Tuning a nanobody against barstar

The target is barstar from Crossiella, an inhibitor of the ribonuclease barnase: MTPVEHVVDGSTLRTGRAALAAFAEALSFPDYFGGNLDALYDCLTDLSWLPAVEHHVHWTHAEVLRRNDPDAFAGISEVLADAVAANPLLTVRVTA

The starting binder is a 112-residue nanobody: EVQLVESGGGLVQAGGSLRLSCVASGITISNDIMAWYRQPPGNERDWVATIYKDRTKYADSVKGRFTVSRDNAKNTLYLQMNSLEPEDTATYYCWDQNELIWGQGTLVTVSS

In silico complex, binder last:
């Protein structure tokens, strides 16, 4: 099965709200996505609206959020790590 | 100044073992999301393993052969590599996701 690649382009993501919206767009989150960290975790550990294959997510330019909204960066990073541990089909790479 | 310094790379025969170290300075890594990546010659960096708290995850290509661990007292991340194959030849990099920094890398060459 061919993994699906998803890119979250962080180059303009300066707030937690913007970053959460970018994840929702990149992974086609359902309309019920609440735009918060709990909702992010729930969606990342579900992914049932996507093909049942590996999903590789690459968050680029993540330093933009880290500089502009460090609390959001830390919270999103923790959710990503927890979701990857809970979902065997999900892999996340974060780069500056 | 935050730095990550890898060591332990070298030349090893297929089937052999190596332990890589990544010593952190300027930060305490005990609660950070830490990872190992590798860059085979002429290729992009590939994810190898991640550790966060007591949780680890591995790329399929290294599962059962590689083990990531952390010694908080020494502020050091480790990668134990067993049953090495020529395809494991790469420069191995330590990555701290919280700080978004790379180490300088340590070269591992696995000869057949």
């Amino acid at each position: 099965m061919t993994p699906v690649e998803h890119v979250v382009d962080g180059s303009t993501l300066r707030t937690g709200r913007a970053a959460l919206a970018a994840f929702a767009e990149a992974l086609s989150f359902p309309d019920y996505f609440g735009g918060n960290l709990d909702a992010l975790y729930d969606c990342l550990t579900d992914l049932s609206w996507l093909p049942a294959v590996e999903h590789h997510v690459h968050w680029t330019h993540a330093e933009v959020l880290r500089r502009n909204d460090p609390d959001a960066f830390a919270g999103i990073s923790e959710v990503l790590a927890d979701a990857v541990a809970a979902n065997p089909l999900l892999t996340v790479r974060v780069t500056a | 100044e935050v730095q990550l310094v890898e060591s332990g790379g070298g030349l090893v025969q297929a089937g052999g073992s190596l332990r890589l170290s990544c010593v952190a300075s300027g930060i305490t890594i005990s609660n950070d999301i830490m990872a190992w990546y590798r860059q085979p010659p002429g290729n992009e960096r590939d994810w190898v393993a991640t550790i966060y708290k007591d949780r680890t995850k591995y790329a399929d290509s290294v599962k059962g052969r590689f083990t990531v661990s952390r010694d908080n007292a020494k502020n050091t991340l480790y990668l134990q590599m067993n049953s090495l194959e020529p395809e494991d030849t790469a420069t191995y990099y330590c990555w701290d996701q919280n700080e978004l920094i790379w180490g300088q890398g340590t070269l591992v060459t696995v000869s057949s």

The site combines barstar helices, which carry small alanines and the charged R66, E78 and D82, with a strand running from L90 to T95. The nanobody meets it with its three binding loops, CDR1 to CDR3, and part of its framework. Numbering is sequential along each chain and follows no antibody scheme.

All structures and binding outcomes here are computational estimates, not measurements. Every mutation is on the nanobody, and each candidate is built from and compared with the current lead, initially the starting design.

What does Y52N do? In CDR2, Y52 hydrogen-bonds to barstar's E78 and rests against A81.

Prediction: The candidate ranks lower, with no reliable bound structure. Asparagine may be too polar to sit well against A81.

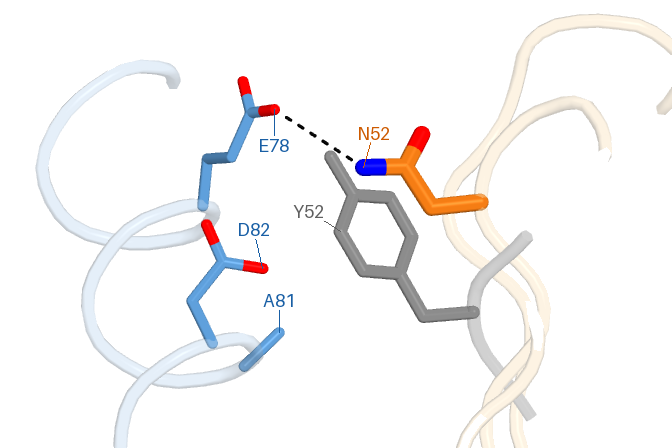
Y52N near barstar's E78, A81 and D82, with the old side chain gray, the new one orange and target residues blue. Each close-up shows one of several predicted models, with close polar atoms joined by dashes; the discussion ignores those that don't recur across predictions.

How does L100V fare? L100, in CDR3, nestles among barstar's A62, E63, R66 and F73.

Prediction: It ranks lower, and its placement is uncertain. Valine, a carbon shorter, probably cannot reach across this patch.

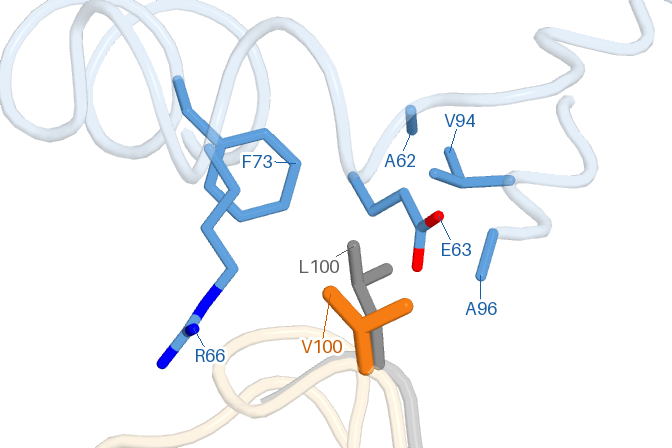
L100V laid onto the earlier pose, among barstar's A62, E63, R66 and F73.

What about Y52T with L100I? These replace the tyrosine on barstar's E78 and A81 and the leucine against its F73 patch.

Prediction: The pair ranks lower and finds no convincing fit. Threonine's shorter reach or isoleucine's different branching could be responsible.

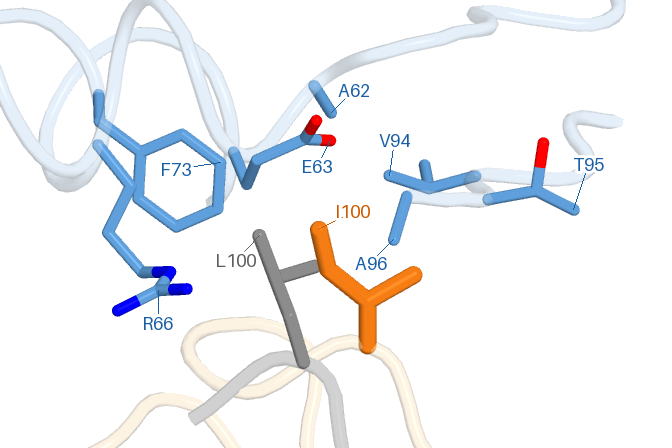
L100I beside barstar's A62, E63, R66 and F73.

How do I33L and W95L work together? I33, in CDR1, touches barstar's S77 and A81. W95, in CDR3, hydrogen-bonds to the target's V94 backbone and lies against T95.

Prediction: This candidate ranks below the current lead, with its contacts unresolved. Leucine lacks tryptophan's hydrogen-bond donor, a plausible cost, though I33L may also contribute.

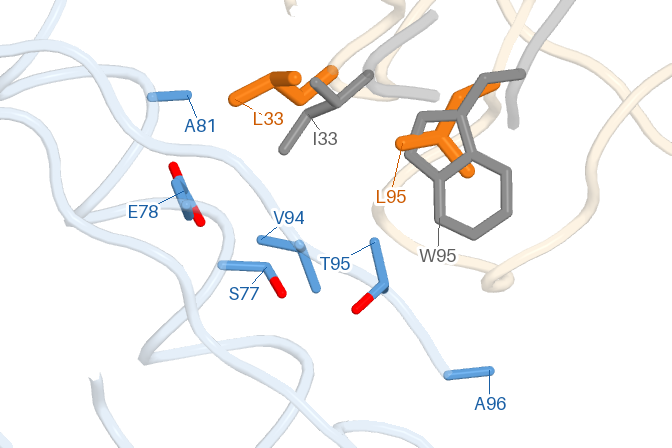
I33L and W95L with barstar's S77, A81, V94 and T95.

What happens with K57W? K57, in CDR2, leans on barstar's V84 and hydrogen-bonds to the backbone of L90.

Prediction: The ranking falls, and no dependable binding arrangement emerges. A bulky ring may be unable to reach the backbone as flexible lysine does.

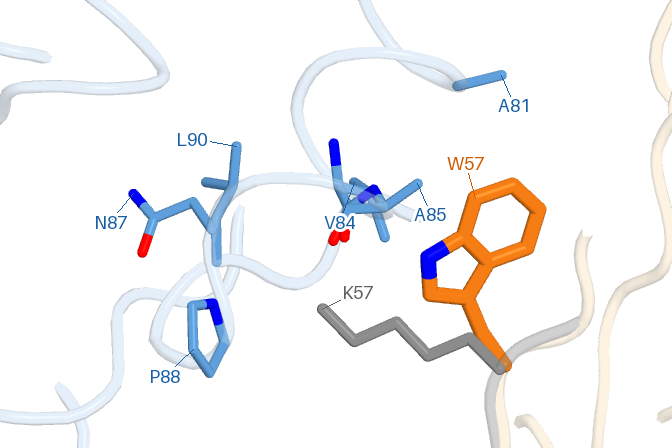
K57W laid onto the earlier pose, near barstar's V84, P88 and L90.

Where does N98I land? N98, in CDR3, hydrogen-bonds through its own backbone to barstar's R66.

Prediction: Lower, with no trustworthy pose. Isoleucine keeps the same backbone atoms, so that contact does not explain the result, although branching might alter the loop's shape.

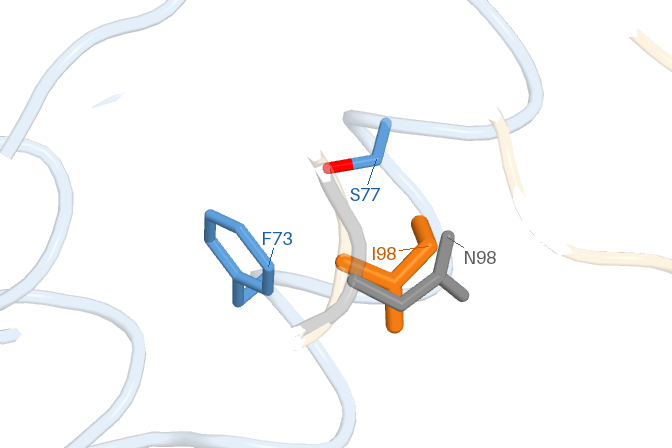
N98I near barstar's F73 and S77.

What does K57F do in place of the lysine touching barstar's V84 and L90?

Prediction: It ranks lower and cannot be placed reliably. Phenylalanine's side chain cannot donate a hydrogen bond, which suggests that hydrophobic bulk is no substitute for lysine's link to the backbone.

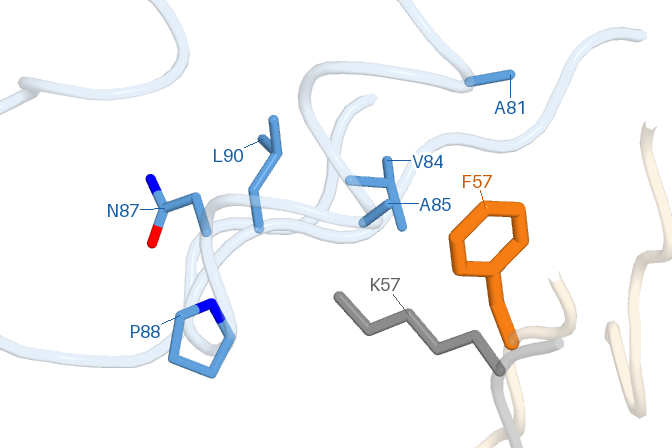
K57F beside barstar's V84, P88 and L90.

How does I33H compare? The original isoleucine sits against barstar's S77 and A81.

Prediction: Histidine ranks lower, leaving the binding geometry unclear. Its wider, more polar ring may fit poorly against this helix.

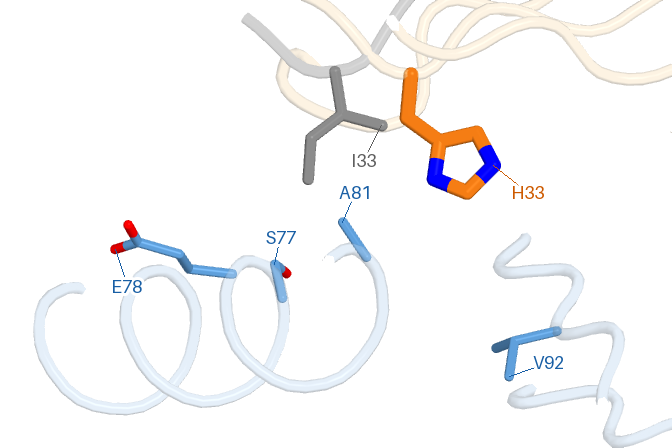
I33H with barstar's S77, E78 and A81.

What comes of pairing K57A with Q97F? K57 contacts barstar's V84 and L90, while Q97, in CDR3, rests on the target's V94.

Prediction: Together they rank lower, without a credible pose. Alanine cannot make lysine's hydrogen bond, but that possible cost cannot be separated from the effect of Q97F.

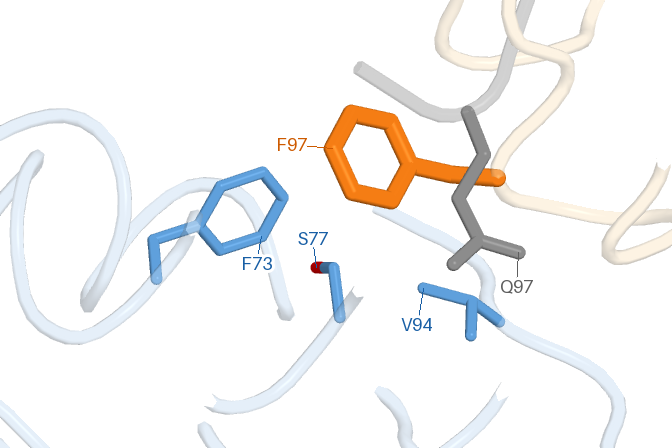
Q97F near barstar's F73, S77 and V94.

What about I33L with N98E? I33 touches barstar's S77 and A81, and the backbone of N98 bonds to the target's R66.

Prediction: The combination ranks lower. With no reliable structure, the cause stays open, and neither mutation has been tried alone.

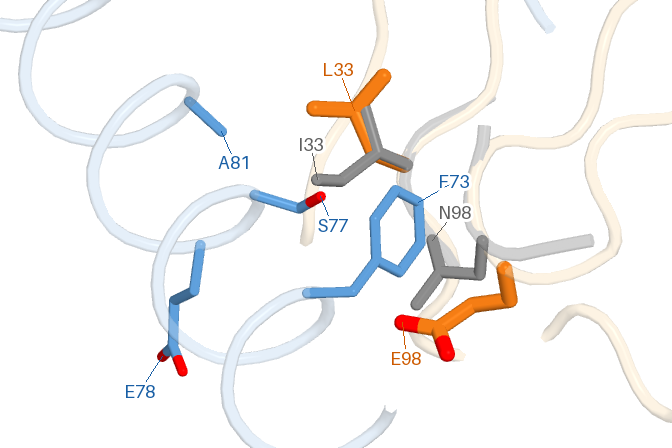
I33L and N98E laid onto the earlier pose, with barstar's F73, S77 and A81.

How do Y52R and L100W fare? Y52 meets barstar's E78 and A81, and L100 fills the patch around its F73.

Prediction: They rank lower, and their position on barstar is in doubt. Tryptophan may overfill the leucine's space, or arginine may sit poorly against A81.

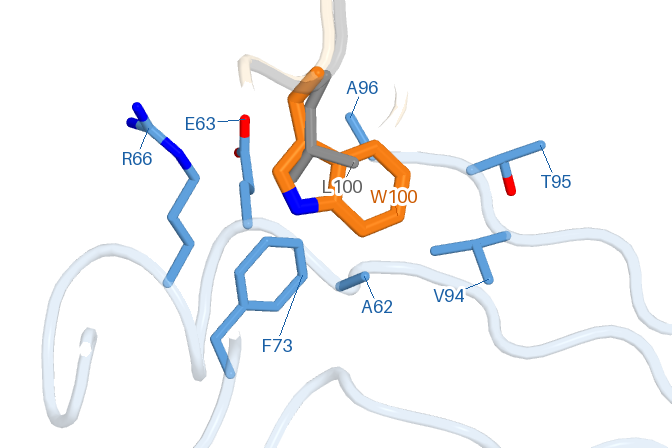
L100W laid onto the earlier pose, among barstar's A62, E63, R66 and F73.

Where does K57N with N98T land? K57 bonds to barstar's L90 backbone, and the backbone of N98 to its R66.

Prediction: Below the current lead, still the starting design, and with no clear pose. Asparagine may be too short to stand in for lysine, though threonine could also disturb CDR3.

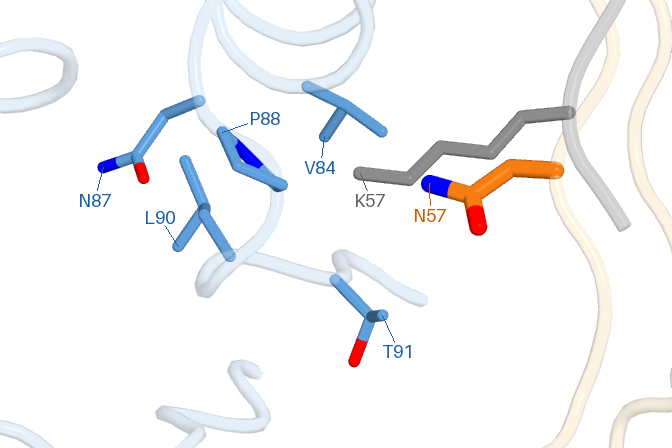
K57N beside barstar's V84, P88 and L90.

What happens with Y52V and K53R? Y52 contacts barstar's E78 and A81, while its CDR2 neighbor K53 only grazes E78.

Prediction: This candidate ranks higher and becomes the current lead. V52 sits against barstar's A81 and V84, while R53 forms salt bridges with E78 and D82 and lies over A85. The pair seems to divide the work, with valine covering the helix's hydrophobic face and arginine matching its acids, but neither can be credited alone.

Elsewhere, the nanobody's R55, K57 and Q97 gain hydrogen bonds to the target backbone at A85, P88 and V94, respectively. In exchange, I33 loses touch with barstar's S77, R55 gives up a salt bridge to D82, and N98 loses its bond to R66.

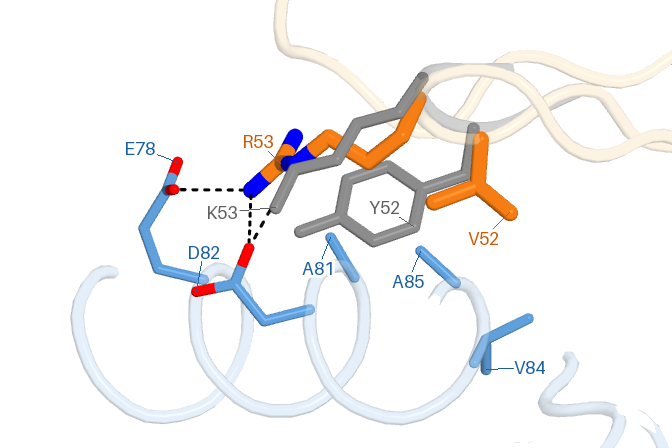
Y52V and K53R with barstar's E78, A81, D82, V84 and A85, the old binder laid onto the new pose.

What does R53D do? In the current lead, R53 pairs with barstar's E78 and D82 and covers A85.

Prediction: It ranks lower. D53 merely brushes A85, both salt bridges vanish, and the nanobody's E99 loses a backbone hydrogen bond to barstar's R66. A negative charge is probably repelled by the two target acids, so R53 stays.

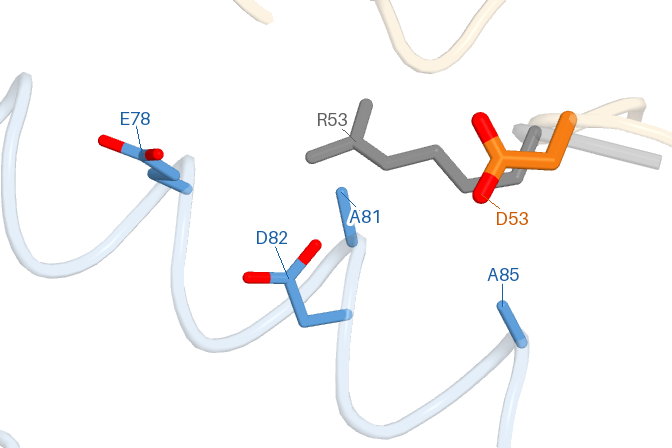
R53D near barstar's E78, D82 and A85.

How does E99L compare? E99, in CDR3, holds barstar's R66 through both a salt bridge and a backbone hydrogen bond.

Prediction: It ranks far higher and takes over as the current lead. L99 hardly contacts R66, but the framework residue Y37 now meets barstar's T95, and K57 meets its T91. Releasing R66 may let the nanobody settle against the strand. A modelled salt bridge is not always worth keeping, since pairing charges also means stripping water from them.

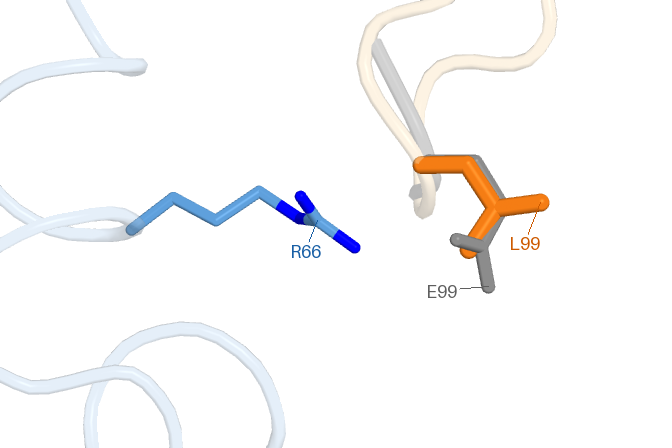
E99L beside barstar's R66.

What about I33V? In the current lead, I33 rests on barstar's A81.

Prediction: Valine ranks far higher and is carried forward. V33 makes only glancing contact with A81, so the contacts do not explain the gain. Removing one carbon may relieve crowding against the helix.

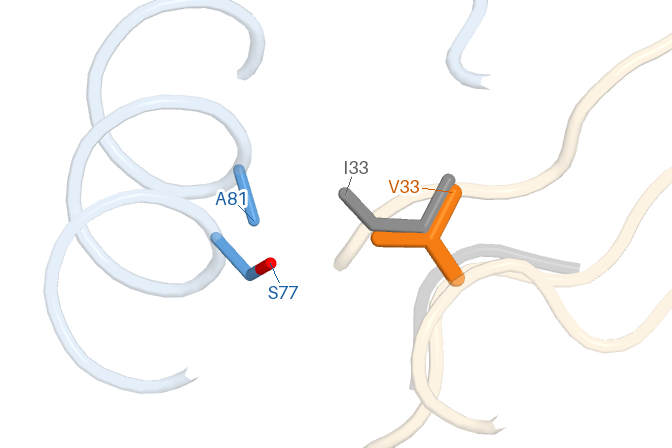
I33V near barstar's S77 and A81.

What happens with V33K, which replaces the valine lightly touching barstar's A81?

Prediction: The candidate ranks far lower, and no reliable complex emerges. Lysine probably brings too much length and charge to a tight space, a reading that also fits histidine's poor showing here.

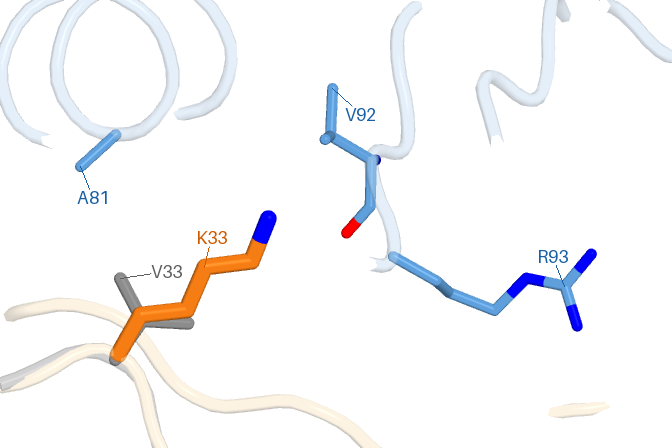
V33K laid onto the earlier pose, near barstar's A81, V92 and R93.

The best design overall carries I33V, Y52V, K53R and E99L. It ranks far higher than the start and has a confidently predicted interface: EVQLVESGGGLVQAGGSLRLSCVASGITISNDVMAWYRQPPGNERDWVATIVRDRTKYADSVKGRFTVSRDNAKNTLYLQMNSLEPEDTATYYCWDQNLLIWGQGTLVTVSS

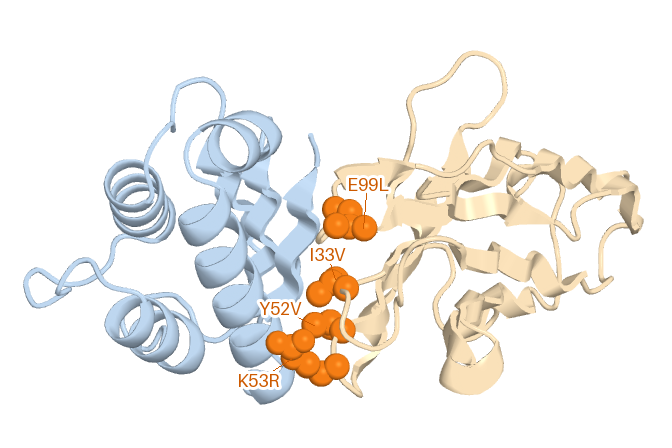
The final complex, with barstar pale blue, the nanobody pale orange and side chains that differ from the start as orange spheres.

So what does this barstar want from a binder? Along the helix bearing E78 to A85, the predictions favor compact hydrophobic side chains at nanobody positions 33 and 52, with arginine at 53 to meet the target's E78 and D82. The support for V52 comes only in combination with R53.

Along the strand and the residues leading into it, they favor hydrogen bonds to the target's backbone: from R55 to A85, from K57 to P88 and L90, and from W95 and Q97 to V94. The framework aromatics Y37 and W47 lie against the same strand, though neither they nor R55 were varied. In CDR3, leucine is preferred to glutamate at 99, and leucine at 100 suits the patch formed by barstar's A62, E63, R66, F73 and A96.

The predictions argue against large polar side chains at 33, asparagine at 52, an acid at 53, aromatic rings at 57, isoleucine at 98 and shortening the leucine at 100.